Target, a DUF1667 domain-containing protein from Mycoplasmatota: MRYKQQMICINCPMGCQMEVVVEDGEIKSIENYSCQRGVEYAKKEITNPKRTITSILPVVGGDLSMVSVKTNADIPKDKISACMRVMKDLSVNAPIMIGDVIVKNICDTGIDIIATKKVEKKE

Starting nanobody, numbered sequentially along the chain: DVQLQASGGGSVQAGGSLRLSCVASQNINRFYLMGWYRQVPGSQRERVALIINENIQYAGSVEGRFTISRDNAKNSIYLQMNNLKPEDSAVYYCRAIGDEAYWGQGTQVTVSS

This is the structural model for those sequences.
């Protein structure tokens, strides 16, 4: 599959708007770059994408039945499916505070899953 | 593929102990999650104890009484169940999640009053 992607280099104040042609997961061309740092940025972004994951998890004993969670940093795109699979099996015991670490080092990424919502214990 | 063999179930009196074992057919270092679920007929399987990388989670009903552990050299996880109660009676299943998700065969635990 071949496509064109517009990218803005963030490595300098110039903010060069580049055009990247990708075919079958490989960079075929990069245009409108001003320096080698722009080329290297495009290569990293295309070949090693990273994303923040957000989700909701069931809560046991809480005033809410679900709690929102996220990764505390971007994780590699190729780990997303495994992370979602693990999270599908999880639940969280109330009480929950914002920023509580639900899972440390999810899927060997070095990245934690943290709560983004307070859930109080049900009385 | 991956096979999980659970064992160690049986019948005990209330207050007794049992130790369940689950042996994987492959190296368990490849799994991001391993643990134990249980099921009473007519109900959904419920989480009992999970190891998620370095994290351990227990169901509230078993916390303080059950201990999950793993032995990488034996490709095994264990569930030490102490102070057993009649409501702990169920079929216990081993679970593993890595690139794919797997269930083991169940082992019956029966606790008499």

All structures and outcomes described here were predicted by computation, not measured in experiments.

## Variant 1: Y32I

Y32I, in CDR1, was computed to be strongly unfavorable against the starting design, the first reference. The tyrosine had hydrogen-bonded to target K79 and packed against A82, C107 and D108. The variant could not be placed reliably, perhaps because isoleucine lacks both the flat ring and the hydroxyl.

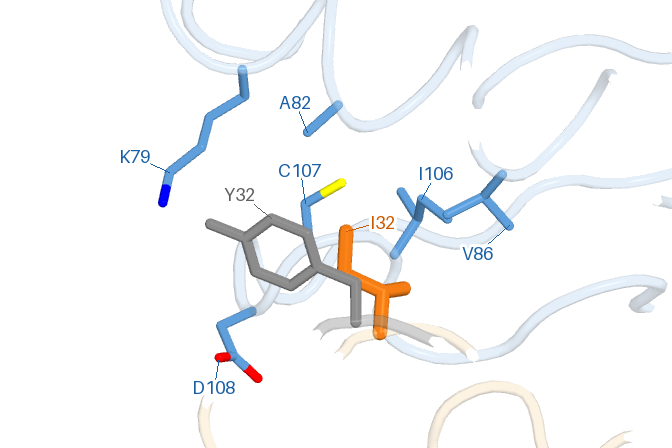
Y32I near target K79, A82, C107 and D108, with the old side chain gray, the new one orange and target residues blue. Throughout, dashed lines are the polar contacts of just the one model drawn; some don't hold up in repeat predictions, and the text doesn't count them.

## Variant 2: N53D

N53D, in CDR2, was expected to give a weaker binder. The asparagine had hydrogen-bonded to the backbone of target N105, and the variant's pose was uncertain. Aspartate cannot donate a side-chain hydrogen bond, and its charge may have been repelled by target D108.

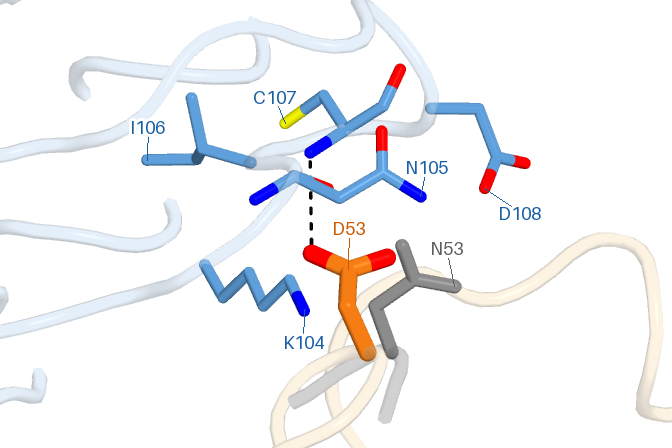
N53D near target N105 and D108.

## Variant 3: Y32W

With Y32W, the nanobody was expected to be a much weaker binder, and no dependable pose emerged. A ring alone was apparently not enough: tryptophan is bulkier and lacks the hydroxyl suited to target K79. Y32 stayed.

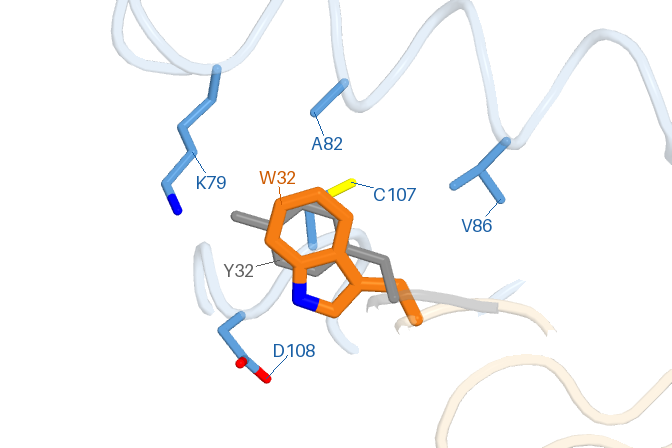
Y32W near target K79, A82, C107 and D108.

## Variant 4: I52V

I52V, in CDR2, was computed to be favorable and became the reference. Isoleucine had packed against target L90, whereas valine lightly touched V86, L90 and V103. The shorter side chain may have fitted this hydrophobic patch more easily, though the contacts alone did not explain the gain.

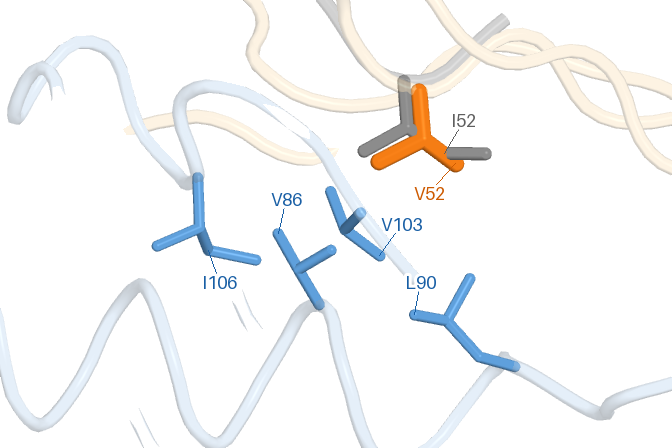
I52V near target V86, L90 and V103.

## Variant 5: Y58R

Y58R, in CDR2, was computed to be neutral and was not kept. Tyrosine had only grazed target N93 and arginine made no lasting contact, so little seemed to depend on this side chain.

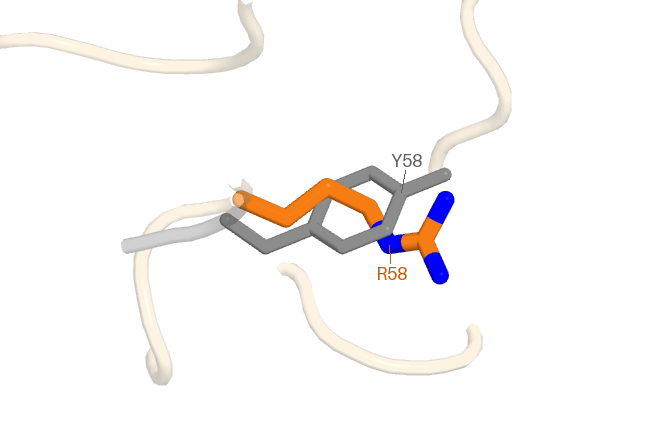
Y58R, with no target residue close enough to draw.

## Variant 6: V52T

V52T left predicted binding about the same. Threonine, similar in shape but polar, lost the light contacts with target V86, L90 and V103. Possibly in compensation, binder N53 gained a hydrogen bond to target D108, while binder E54 and N55 packed against target N105 and V103, respectively. V52 stayed.

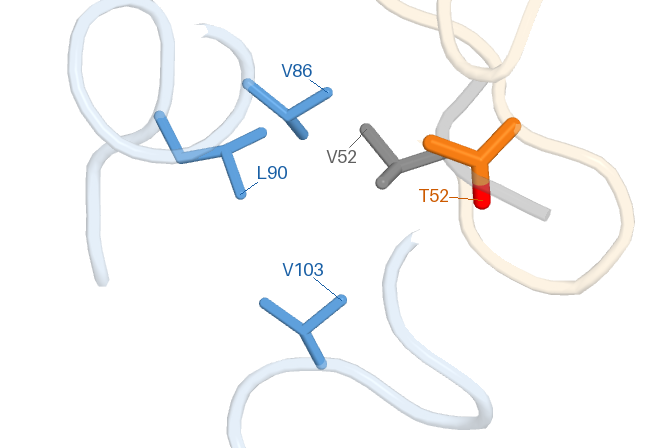
V52T near target V86, L90 and V103.

## Variant 7: N55S

N55S, in CDR2, was expected to bind about as well as the reference and was set aside. Asparagine had hydrogen-bonded to the backbone of target K104, while the shorter serine only brushed the I102–K104 strand. That bond seemed dispensable in this background.

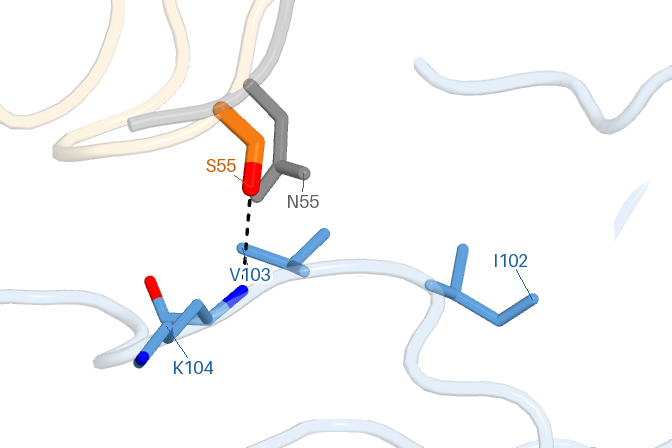
N55S near target I102, V103 and K104.

## Variant 8: D99L

D99L, in CDR3, was computed to be unfavorable. Its backbone kept the hydrogen bond to target R85, and binder V52 gained packing against target L90, but binder Y32 lost its bond to target K79. That loss, or the removal of a negative charge near R85, may explain the decline.

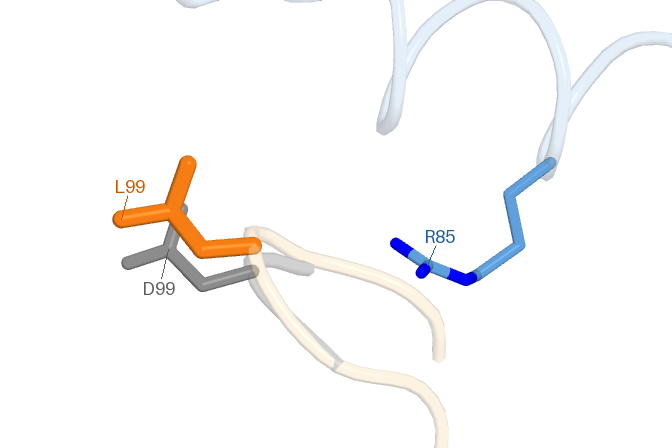
D99L near target R85.

## Variant 9: N53G/Q57L/G98R

N53G/Q57L/G98R, spanning CDR2 and CDR3, was expected to be a stronger binder and became the reference. The three positions gave up hydrogen bonds to the target's N105 backbone, S91 backbone and R85, respectively. G53 made no stable contact, L57 grazed target L90 and I102, and R98 grazed target A82.

Elsewhere, binder L33 gained packing against target D89, and binder N55 against target V103. The loops may have settled more snugly, but no single substitution could be credited.

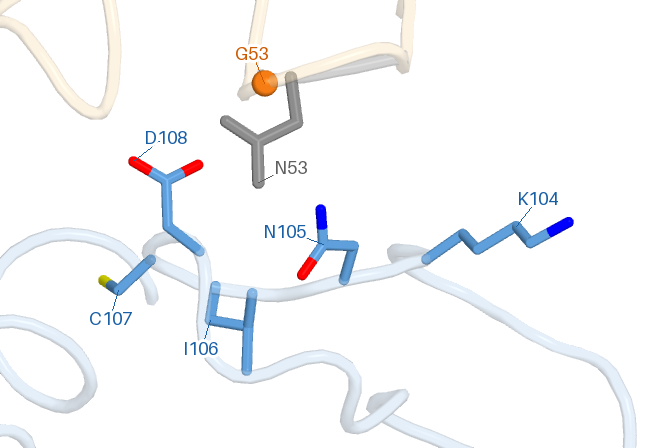
N53G near target K104, N105 and D108.

## Variant 10: L33H

L33H, in CDR1, was computed to be highly unfavorable. Leucine had packed against V86 and D89 on the target helix, and the variant had no reliable pose. A rigid, polar ring was probably a poor match for the hydrophobic V86.

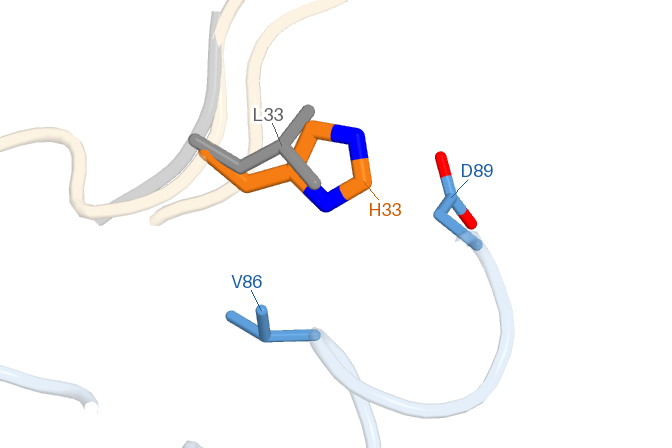
L33H laid onto the earlier design's pose, near target V86 and D89.

## Variant 11: L50K

A much weaker binder was expected from L50K, in CDR2, and its placement was uncertain. Leucine had only lightly touched target D89 and L90, so lost contacts hardly explained the drop. Lysine may have buried a charge or disturbed the nanobody's own packing.

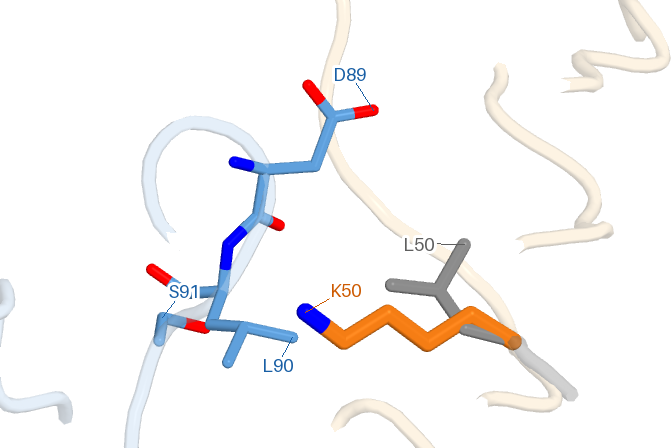
L50K laid onto the earlier design's pose, near target D89, L90 and S91.

## Variant 12: I97T

I97T, in CDR3, was computed to make little difference and was not adopted. Isoleucine had packed against target R85, V86 and D89. Threonine kept the R85 packing and hydrogen-bonded to D89, while the backbone of binder R98 gained a bond to target R85. Polar contacts apparently offset the lost packing.

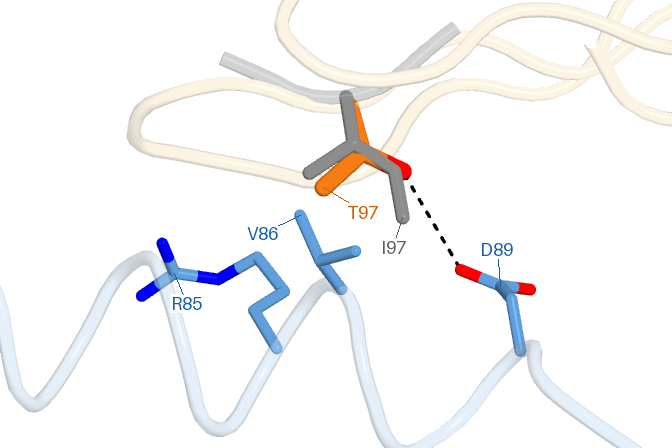
I97T near target R85, V86 and D89.

## Variant 13: Y32P/L57I/E100R

Y32P/L57I/E100R, touching all three CDRs, was computed to be very unfavorable. Y32 had packed against target A82, C107 and D108, but proline reached only C107. I57 grazed target L90 but no longer I102, and R100 brushed target R85 as glutamate had.

A new salt bridge from binder R30 to target D108, and packing of binder V52 against target L90 and V103, did not compensate. The earlier variants made loss of Y32 the likeliest cause, though it was not isolated here.

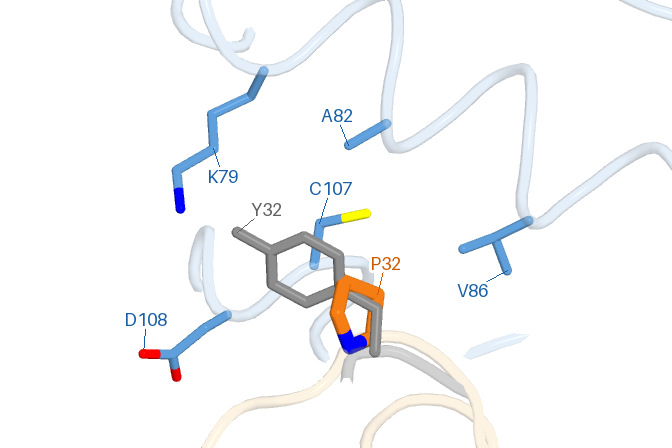
Y32P near target A82, C107 and D108.

## Variant 14: N55H

The N55H variant was expected to be a weaker binder. Asparagine had packed against target V103 and K104 and hydrogen-bonded to the K104 backbone, whereas histidine merely grazed I102. The ring was probably too bulky to lie close to the strand.

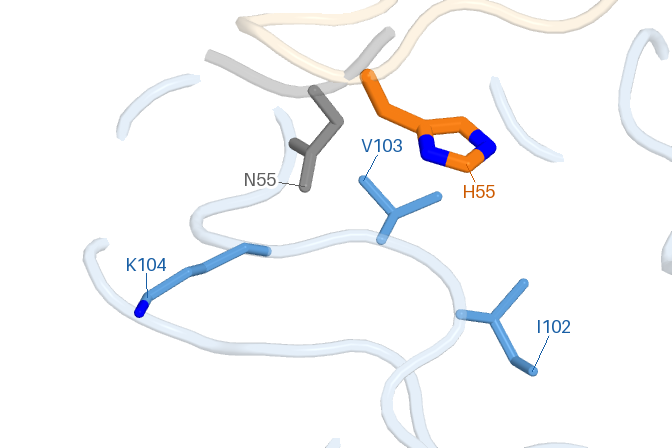
N55H near target I102, V103 and K104.

## Variant 15: N55S

N55S, now made alongside G53, L57 and R98, was computed to be favorable and became the reference. Serine lost asparagine's packing but kept the hydrogen bond to the target K104 backbone. Binder E54 gained packing and a backbone-to-backbone hydrogen bond with K104, and binder V52 packed against target V103.

The small side chain seemingly let CDR2 approach the strand more closely. Since N55S had been neutral earlier, the benefit apparently depended on the intervening substitutions.

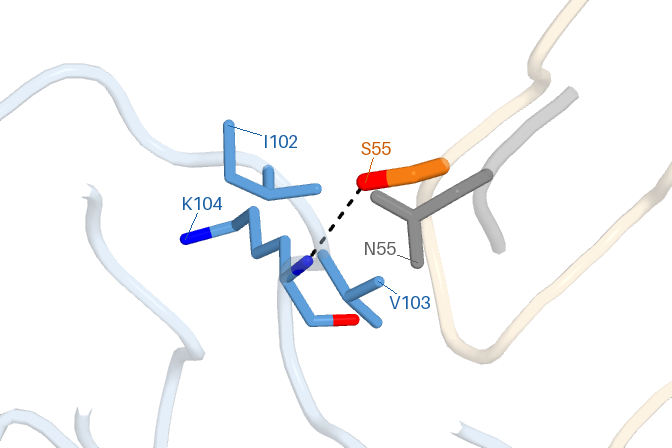
N55S near target I102, V103 and K104.

## Variant 16: L33I/S55R/R95K

L33I/S55R/R95K was expected to be a far weaker binder, with no trustworthy pose. It altered three contacts at once: L33 packing against target V86 and D89, the S55 bond to the target K104 backbone, and the salt bridge from R95, in CDR3, to target D89. Altered branching, added bulk or lysine's shorter reach could each have contributed.

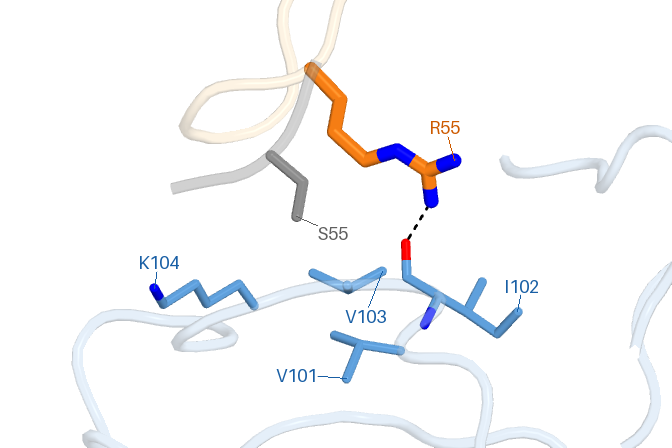
S55R near target I102, V103 and K104.

## Variant 17: Y58R

On this reference, Y58R was again computed to be neutral and was not kept. Both residues hydrogen-bonded to target N93 through their own backbone, which probably explained the tolerance. New packing of binder L57 against target L90 brought no clear benefit.

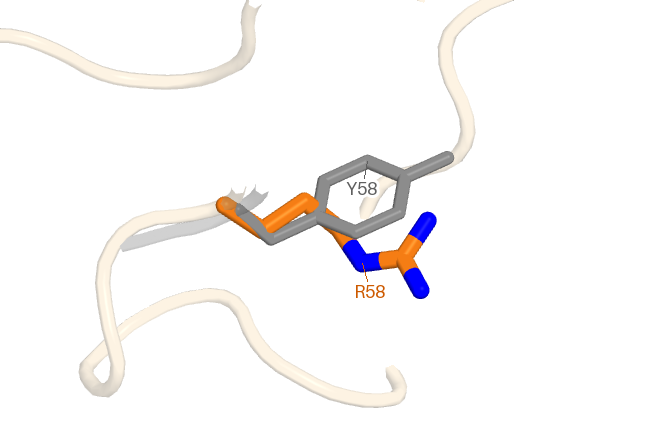
Y58R, with no target residue near enough to be shown.

## Variant 18: S55I

S55I was computed to be sharply unfavorable. Isoleucine packed against target K104 but lost serine's bond to its backbone. Binder E54 also lost its backbone bond and packing with K104 and its hydrogen bond to target N105, while binder A101 gained packing against target R85. The branched, nonpolar side chain probably pushed CDR2 off the strand.

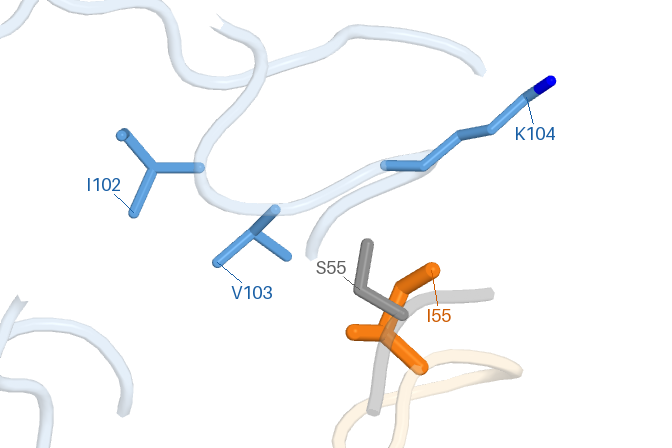
S55I near target I102, V103 and K104.

## Variant 19: R98N

R98N left expected binding essentially unchanged, and the reference stood. R98 had hydrogen-bonded to target R85 through its backbone, whereas asparagine only grazed target A82. Neither that bond nor the positive charge appeared essential.

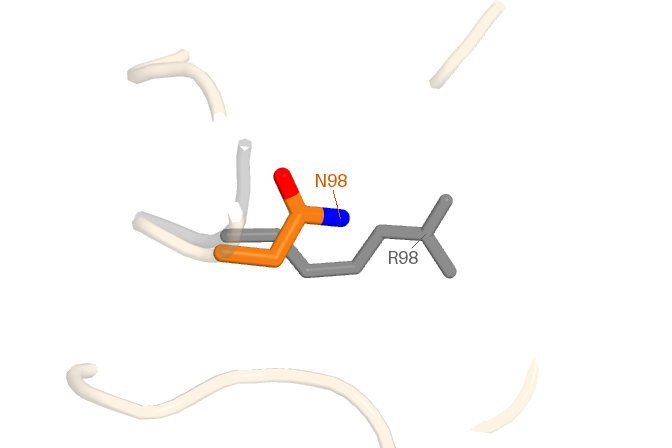
R98N, with no target residue close enough to draw.

## The final design

Variant 15 was the best overall, carrying I52V/N53G/N55S/Q57L/G98R. Its interface was confidently predicted, and it was expected to be a much stronger binder than the starting design.

Final sequence: DVQLQASGGGSVQAGGSLRLSCVASQNINRFYLMGWYRQVPGSQRERVALIVGESILYAGSVEGRFTISRDNAKNSIYLQMNNLKPEDSAVYYCRAIRDEAYWGQGTQVTVSS

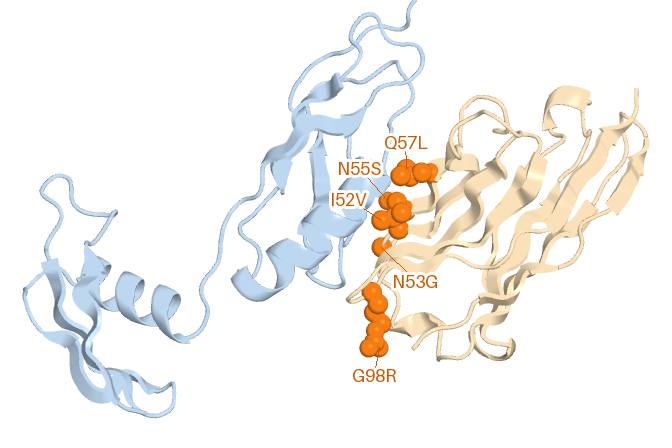
The final complex, with the target pale blue, the binder pale orange and side chains that differ from the start as orange spheres.

## What the target wants

The predictions favored tyrosine at binder position 32, bonding to target K79 and packing against A82, C107 and D108, and leucine at 33, against target V86 and D89. Binder Y37 and R95 also engaged D89, and framework R47 bonded to target S91, though none of these three was varied alone. In CDR3, I97 packed against the target helix, with threonine tolerated, and the backbones of 98 and 99 bonded to target R85. Aspartate was preferred over leucine at 99.

In CDR2, the predictions favored a compact residue at 52, such as valine, against target L90 and V103. They also favored a small polar residue at 55, best serine alongside G53, L57 and R98, with binder E54 lying against target K104 and N105. Binder positions 58 and 98 tolerated the alternatives tried in the final background. The predictions argued against replacing Y32, and against histidine at 33, lysine at 50, aspartate at 53, and bulky or nonpolar side chains at 55.